Biochemist: A lone methionine sits amid the many charged and polar residues of this mostly helical site. The target is a bacterial DUF4242 domain-containing protein, and the binder is a nanobody, with each chain numbered sequentially.

Target: MQVYMVERSLKGIQMNDLAAAQKRAISTGVEMTQAGIPVRYIRSTFAPDSGRCMCLFEANDAEQVKKLNETANIPFDNIVPALDLTP

Starting nanobody: QVQLVESGGGLVQPGGSLRLSCVASGFTFSSSTNVTMGWFRQAPGKEREGLSLIHSKSDSTTSYSDSVKGRFTISRDNAKNTVYLQMNSLKPEDTAVYYCVALLPLPDPVKSYWGQGTQVTVSS

Predicted starting complex, target first:
Amino acid sequence: MQVYMVERSLKGIQMNDLAAAQKRAISTGVEMTQAGIPVRYIRSTFAPDSGRCMCLFEANDAEQVKKLNETANIPFDNIVPALDLTP
Amino acid sequence: QVQLVESGGGLVQPGGSLRLSCVASGFTFSSSTNVTMGWFRQAPGKEREGLSLIHSKSDSTTSYSDSVKGRFTISRDNAKNTVYLQMNSLKPEDTAVYYCVALLPLPDPVKSYWGQGTQVTVSS
């Protein structure tokens, strides 16, 4: 399993819609994992003024992350391999 | 009521082929915005293995299992509300129950639906 960073532009998104999108990312990952496709939402950072969003996922490849985002109907600009650096 | 019905399983010799079908009811795959359908399998004593997914608005497909890569192909027939799994060059290791899955985004949260499964047995 590797970490992937999804970059998104969500300028103007209302907080209710952002929360709903996060729920879809989480639930889609759970449902895909239950169907034998391991993929998991980790966390995001979101800058409200610019709408810039960086979302972290754990998966076996980027195509699993792409399919998650397509199913969850969450727009994205790109998906890149990443390292989740924590304290 | 969402229902998925698999068919096309059975006994086949190594090197043979089968085509599994999954007929969906309770939603129209081609007219839905963000539905994903696909296949997974489970052999006795093994964890579920996701095979392939296809999105409702894209012909883009993803194969997730290295063990079936190049041998199994997902496709759809929108007129029949049906998704297929073409399985070629079958091996004894492919023996499993094969399940169709649909991931529906509405209502929130995303929910999966599974069929009852169809047995595929590959043996001499």

Structural biologist: The structures and binding outcomes are all computational estimates, with nothing measured. Each mutant is compared with the parent, meaning the best design so far.

Biochemist: Take L106G, in CDR3, where Leu106 has no consistent contact with the target. What happens?

Structural biologist: Predicted affinity decreases sharply, and the nanobody cannot be placed reliably. Contacts don't explain this.

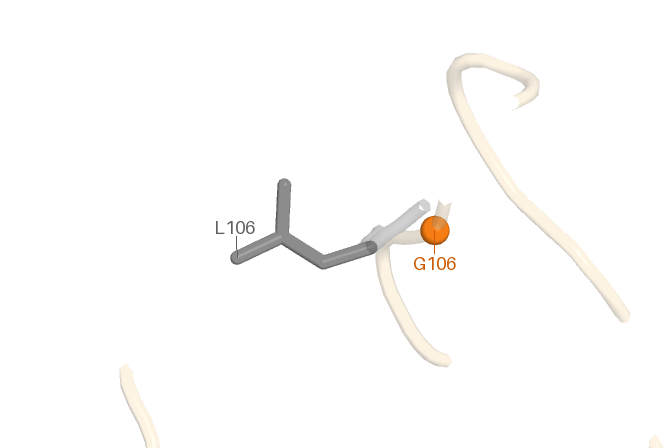
L106G overlaid on the parent's pose, with the old residue gray and the new orange; target residues, otherwise blue, are too distant to appear. Only one of the repeated predictions is pictured each time, with dashes for its possible hydrogen bonds; the text counts only contacts that most of the models share.

Biochemist: What about N34H+L53D? Asn34 in CDR1 rests against target Asn73, and Leu53 in CDR2 against target Ile37 and Lys67.

Structural biologist: The pair is computed to be highly unfavorable, leaving no dependable binding mode. A charge beside the nonpolar Ile37 may be costly, but either mutation could be responsible.

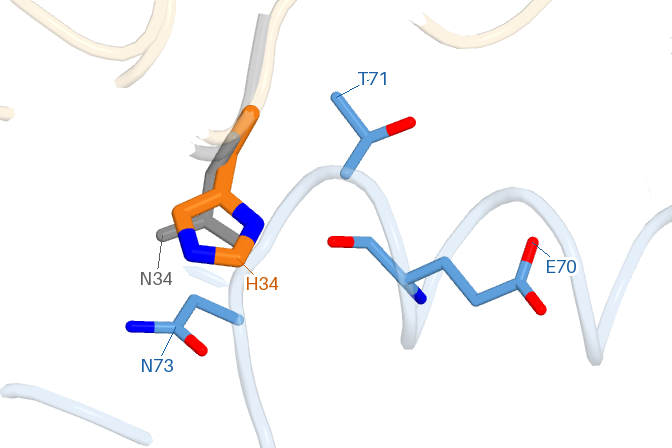
N34H, with target Glu70, Thr71 and Asn73.

Biochemist: And H55L? His55 in CDR2 lies against target Glu70 and hydrogen-bonds to its backbone.

Structural biologist: That is predicted to boost binding, and the mutant becomes the parent. Leu55 gives up the hydrogen bond but contacts both Lys67 and Glu70 of the target, whose side-chain carbons may offer a nonpolar surface. Elsewhere, binder Asp108 gains a salt bridge to target Arg24, while binder Asn34 leaves target Asn73.

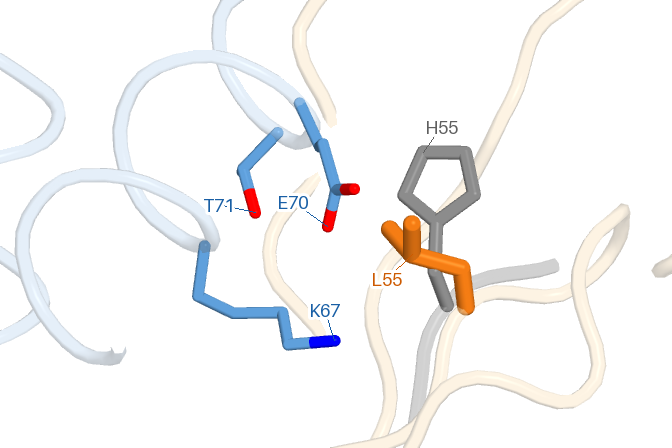
H55L, with target Lys67, Glu70 and Thr71.

Biochemist: How does L55I+V110A+S112A fare? Besides that leucine, it replaces Val110, which contacts target Arg24, Ser27 and Thr28, and Ser112, whose backbone and side chain hydrogen-bond to target Glu31.

Structural biologist: It is predicted to diminish binding greatly, and no trustworthy complex emerges. The alanines remove packing surface and a hydroxyl from CDR3, a plausible cause, though the isoleucine may contribute too.

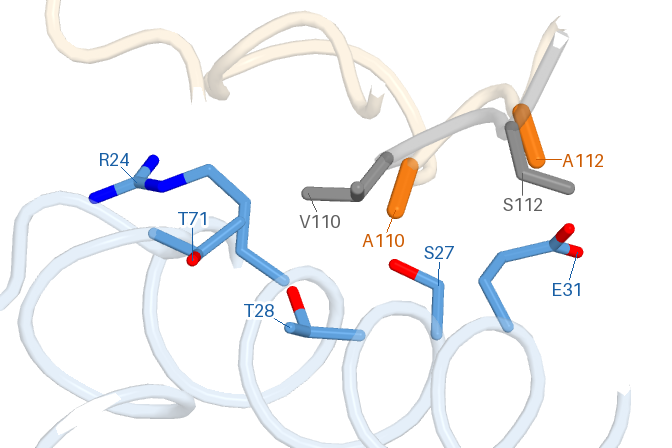
V110A+S112A on the parent's pose, with target Arg24, Ser27, Thr28 and Glu31.

Biochemist: What does V110L+S112Y do at those same positions, facing target Ser27 and Glu31?

Structural biologist: Predicted affinity decreases steeply, with the binder's placement uncertain. Since both smaller and larger replacements appear in unfavorable mutants, this stretch may need a close fit, but neither position is isolated here.

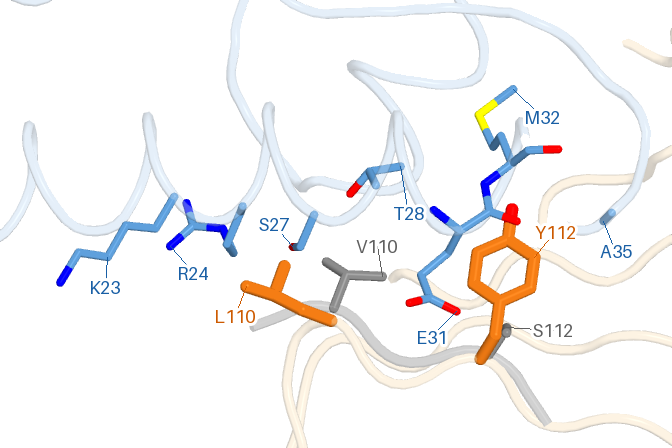
V110L+S112Y on the parent's pose, with target Arg24, Ser27, Thr28 and Glu31.

Biochemist: Nearby, Pro109 sits against target Ser27. What about P109Y?

Structural biologist: Predicted affinity increases, so it is carried forward. Tyr109 only grazes target Arg24 and Ser27. The backbone of binder Pro107 gains a hydrogen bond to Arg24, while binder Asp108 loses its packing and salt bridge there, and binder Leu103 loses contact with target Glu31. Removing proline may let the loop settle differently.

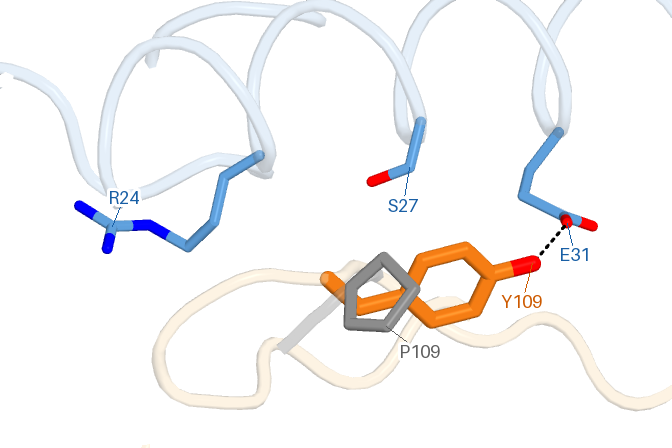
P109Y, with target Arg24, Ser27 and Glu31.

Biochemist: Thr36 in CDR1 both touches and hydrogen-bonds to target Thr71. How does T36V come out?

Structural biologist: It is computed to be strongly unfavorable. Val36 still touches Thr71, and binder Asn34 regains target Asn73, but the hydrogen bond is gone. Valine has nearly threonine's shape, with a methyl in place of the hydroxyl, so that hydroxyl is probably what matters.

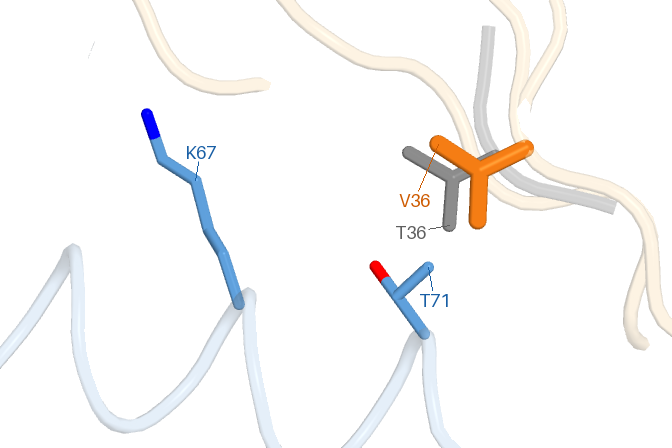
T36V, with target Lys67 and Thr71.

Biochemist: And L53Q+P105E? Leu53 still lies against target Ile37 and Lys67, while Pro105 brushes target Thr71.

Structural biologist: Together they are predicted to diminish binding severely, with no reliable arrangement of the complex. Another polar replacement for Leu53 suggests that its patch prefers a hydrophobic partner, though the new glutamate could also be at fault.

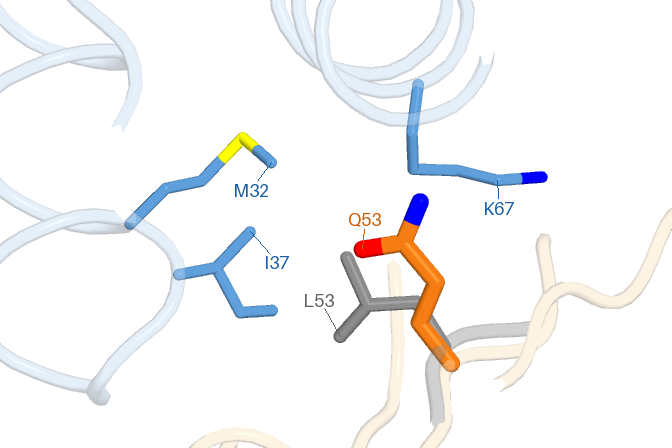
L53Q on the parent's pose, with target Met32, Ile37 and Lys67.

Biochemist: What of L55N+L106G? In this parent, Leu55 contacts target Glu70, and Leu106 just reaches target Arg24.

Structural biologist: The combination is computed to be favorable, and both mutations are kept. Asn55 lightly touches target Lys67, Glu70 and Thr71, and Gly106 skims Arg24. Binder Asn34 gains hydrogen bonds to the backbones of Glu70 and Thr71, and binder Ser58 gains one to Glu70. This polar network may outweigh the leucine's packing. L106G alone is very unfavorable in the starting design, so its effect seems to depend on the surrounding sequence.

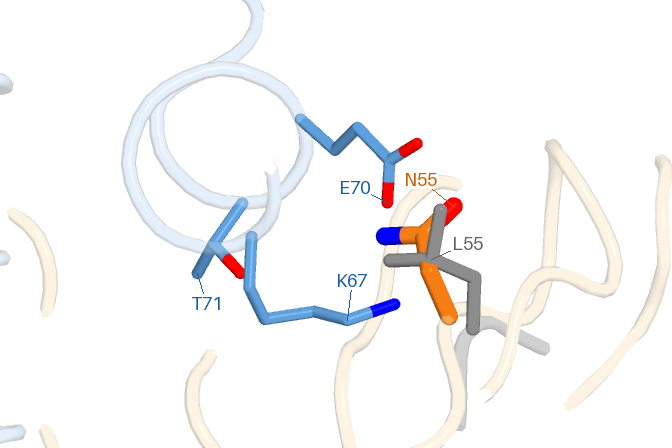
L55N, with target Lys67, Glu70 and Thr71.

Biochemist: How about V110L by itself? Val110 rests on target Thr28, with its backbone hydrogen-bonded to target Ser27.

Structural biologist: Predicted affinity decreases greatly, and the docking becomes uncertain. One added carbon and a shifted branch point are enough, which suggests a tight space or a need for valine's backbone preferences.

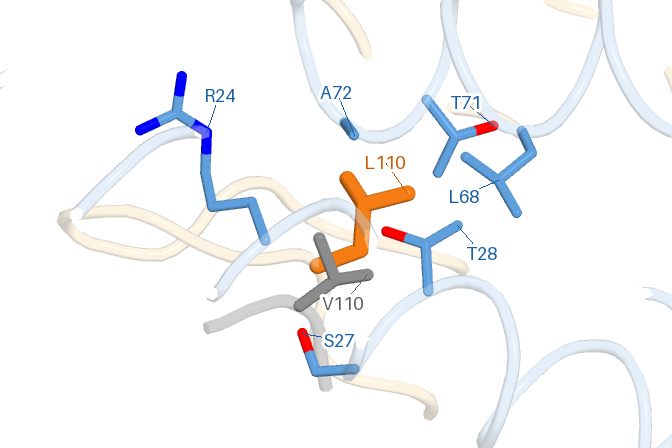
V110L on the parent's pose, with target Arg24, Ser27, Thr28 and Thr71.

Biochemist: Consider T33S+Y109S. Thr33 in CDR1 has no lasting target contact, and Tyr109 now leans on target Ser27.

Structural biologist: Predicted affinity is essentially unchanged, so the parent stays. Ser33 has no regular partner either, Ser109 grazes target Arg24 and Ser27, and binder Asn34 loses its bond to the target's Thr71 backbone. The aromatic ring at 109 appears dispensable.

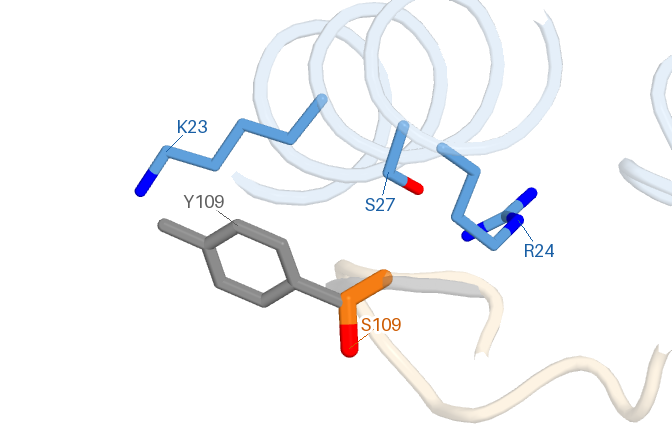
Y109S, with target Lys23, Arg24 and Ser27.

Biochemist: And P105A+G106Y+Y109S? Along with that tyrosine, it replaces Pro105 and Gly106, which brush target Thr71 and Arg24 respectively.

Structural biologist: This is predicted to boost binding, and all three enter the parent. Each new residue lightly touches target Arg24, with Ala105 also near target Thr71 and Ser109 near target Ser27. Binder Asn34 again loses its Thr71 bond. These contacts don't explain the gain. As Y109S is part of a neutral pair, a change in loop shape from 105 or 106 is plausible.

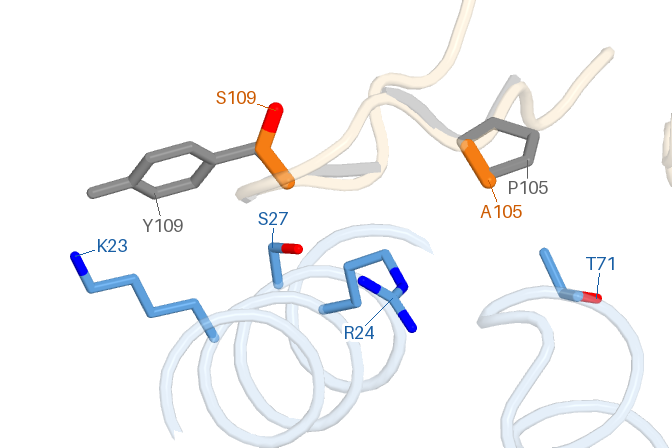
P105A+Y109S, with target Lys23, Arg24, Ser27 and Thr71.

Biochemist: What happens with T61V+L103F? Thr61 skims target Glu63 and Lys67, while Leu103 nestles against target Glu31 and Thr71.

Structural biologist: The mutant is computed to be very unfavorable. Val61 keeps the same faint contacts, and Phe103 adds target Met32. Binder Asn34 and Phe40 gain contacts too, but framework Gly50 loses its backbone hydrogen bond with target Gly36, and framework Trp114 leaves target Gln34. The larger ring may shift the framework out of position, though the two mutations aren't separated.

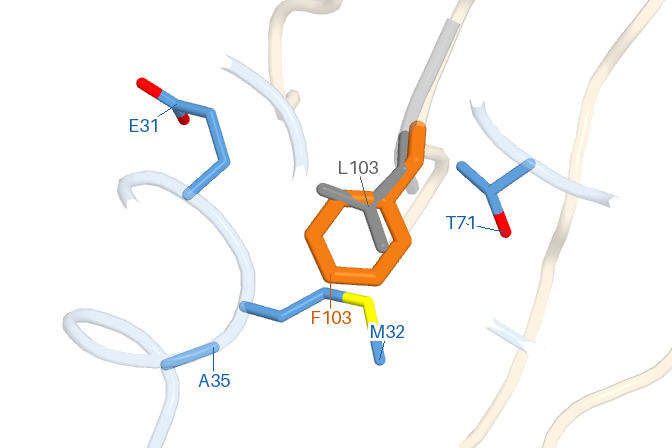
L103F, with target Glu31, Met32, Ala35 and Thr71.

Biochemist: What about L53R+S60A+Y106E? Leu53 now contacts target Met32, the lone methionine, as well as Ile37 and Lys67. Ser60 hydrogen-bonds to target Lys67 and Glu70, and Tyr106 grazes target Arg24.

Structural biologist: Predicted affinity decreases drastically, and no convincing complex forms in the model. Putting a charge on the hydrophobic patch and removing the serine hydroxyl are both plausible causes, but the blame can't be apportioned.

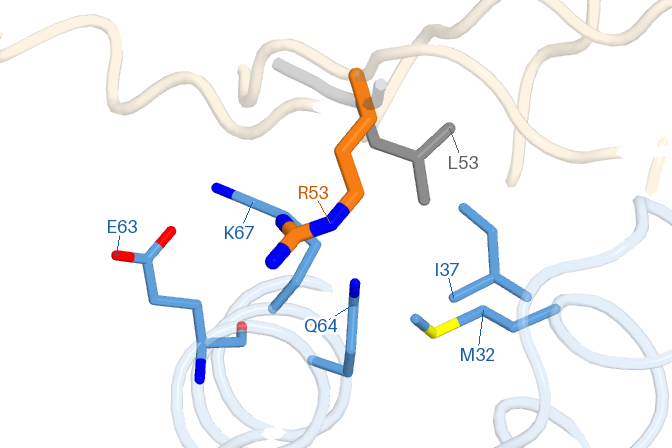
L53R on the parent's pose, with target Met32, Ile37 and Lys67.

Biochemist: And T61Y+V110P+S112R? Thr61 lies at the edge of target Glu63 and Lys67, while Val110 and Ser112 hydrogen-bond to target Ser27 and Glu31 respectively.

Structural biologist: These are predicted to diminish binding sharply, leaving the orientation unresolved. Proline lacks a backbone NH and restricts the chain, so it may disrupt the Ser27 bond. Arginine could in principle pair with Glu31, but may be too long here. The tyrosine's share is unknown.

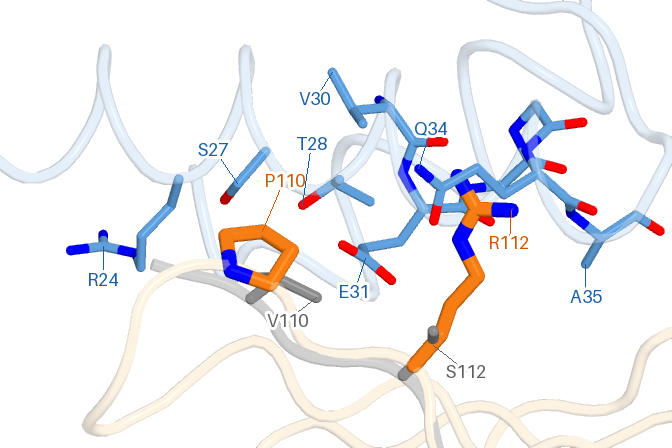
V110P+S112R on the parent's pose, with target Arg24, Ser27, Thr28 and Glu31.

Biochemist: Thr62 in CDR2 rests against target Gln64 and Lys67. What does T62P do?

Structural biologist: It is computed to be about neutral and isn't kept. Pro62 only brushes Lys67, whose hydrogen bond to the binder backbone moves from Ser60 to Thr61. Binder Asn34 regains target Thr71 and Asn73, perhaps offsetting the lost packing.

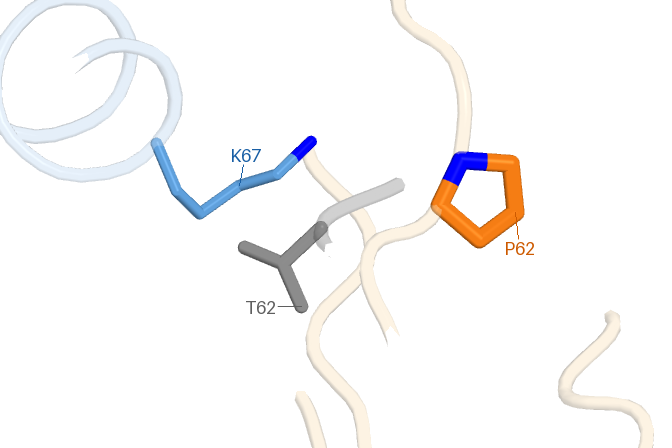
T62P, with the parent overlaid on the mutant's pose and target Lys67 drawn.

Biochemist: How about S60T? Ser60 bonds to target Lys67 through its backbone, and to Lys67 and Glu70 through its side chain.

Structural biologist: Predicted affinity holds roughly steady, and the parent remains. Thr60 makes the same bonds, presumably because it keeps the hydroxyl, and binder Gly50 adds a backbone hydrogen bond with target Ala35.

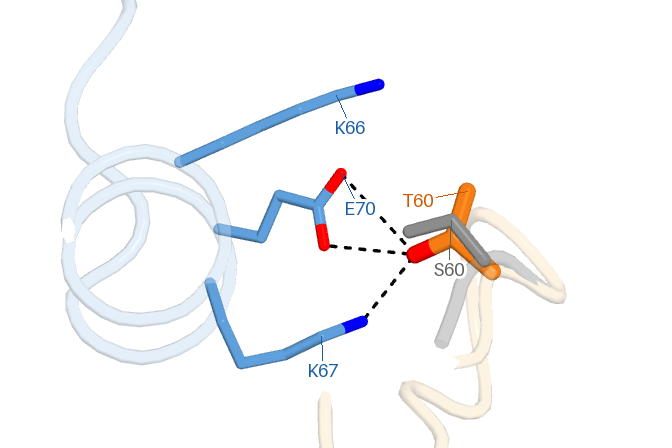
S60T, with target Lys66, Lys67 and Glu70.

Biochemist: Which design comes out best overall?

Structural biologist: The one carrying H55N+P105A+L106Y+P109S relative to the start. Its predicted binding is far better, and its interface is modelled with confidence.

Final nanobody: QVQLVESGGGLVQPGGSLRLSCVASGFTFSSSTNVTMGWFRQAPGKEREGLSLINSKSDSTTSYSDSVKGRFTISRDNAKNTVYLQMNSLKPEDTAVYYCVALLAYPDSVKSYWGQGTQVTVSS

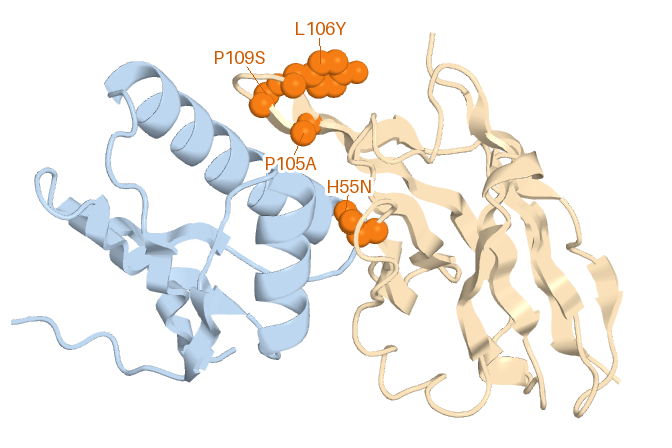
The final complex, with the target pale blue, the binder pale orange and side chains that differ from the start as orange spheres.

Biochemist: So what does this target want from a binder?

Structural biologist: The predictions favor compact side chains and well-placed hydrogen bonds. The clearest cases are binder Thr36, offering its hydroxyl to target Thr71, and binder Val110, fitting against target Arg24, Ser27 and Thr28. Combined mutants suggest keeping the binder's hydrophobic Leu53 on target Met32 and Ile37, its Leu103 against target Glu31 and Thr71, and its small Ser112 bonded to Glu31.

Around target Lys67 and Glu70, they favor a polar set on the binder: Asn34, Asn55, Ser58 and either serine or threonine at 60. Framework Phe40, Arg48, Gly50 and Trp114 hold the target from Gln34 to Gly36. Binder positions 105, 106 and 109 touch lightly and leave room for variation, although glycine at 106 depends on context.

The predictions argue against removing the hydroxyl at 36 or replacing the valine at 110. Less certainly, they also disfavor polar or charged residues at 53, an aromatic ring at 103 and the loss of serine at 112.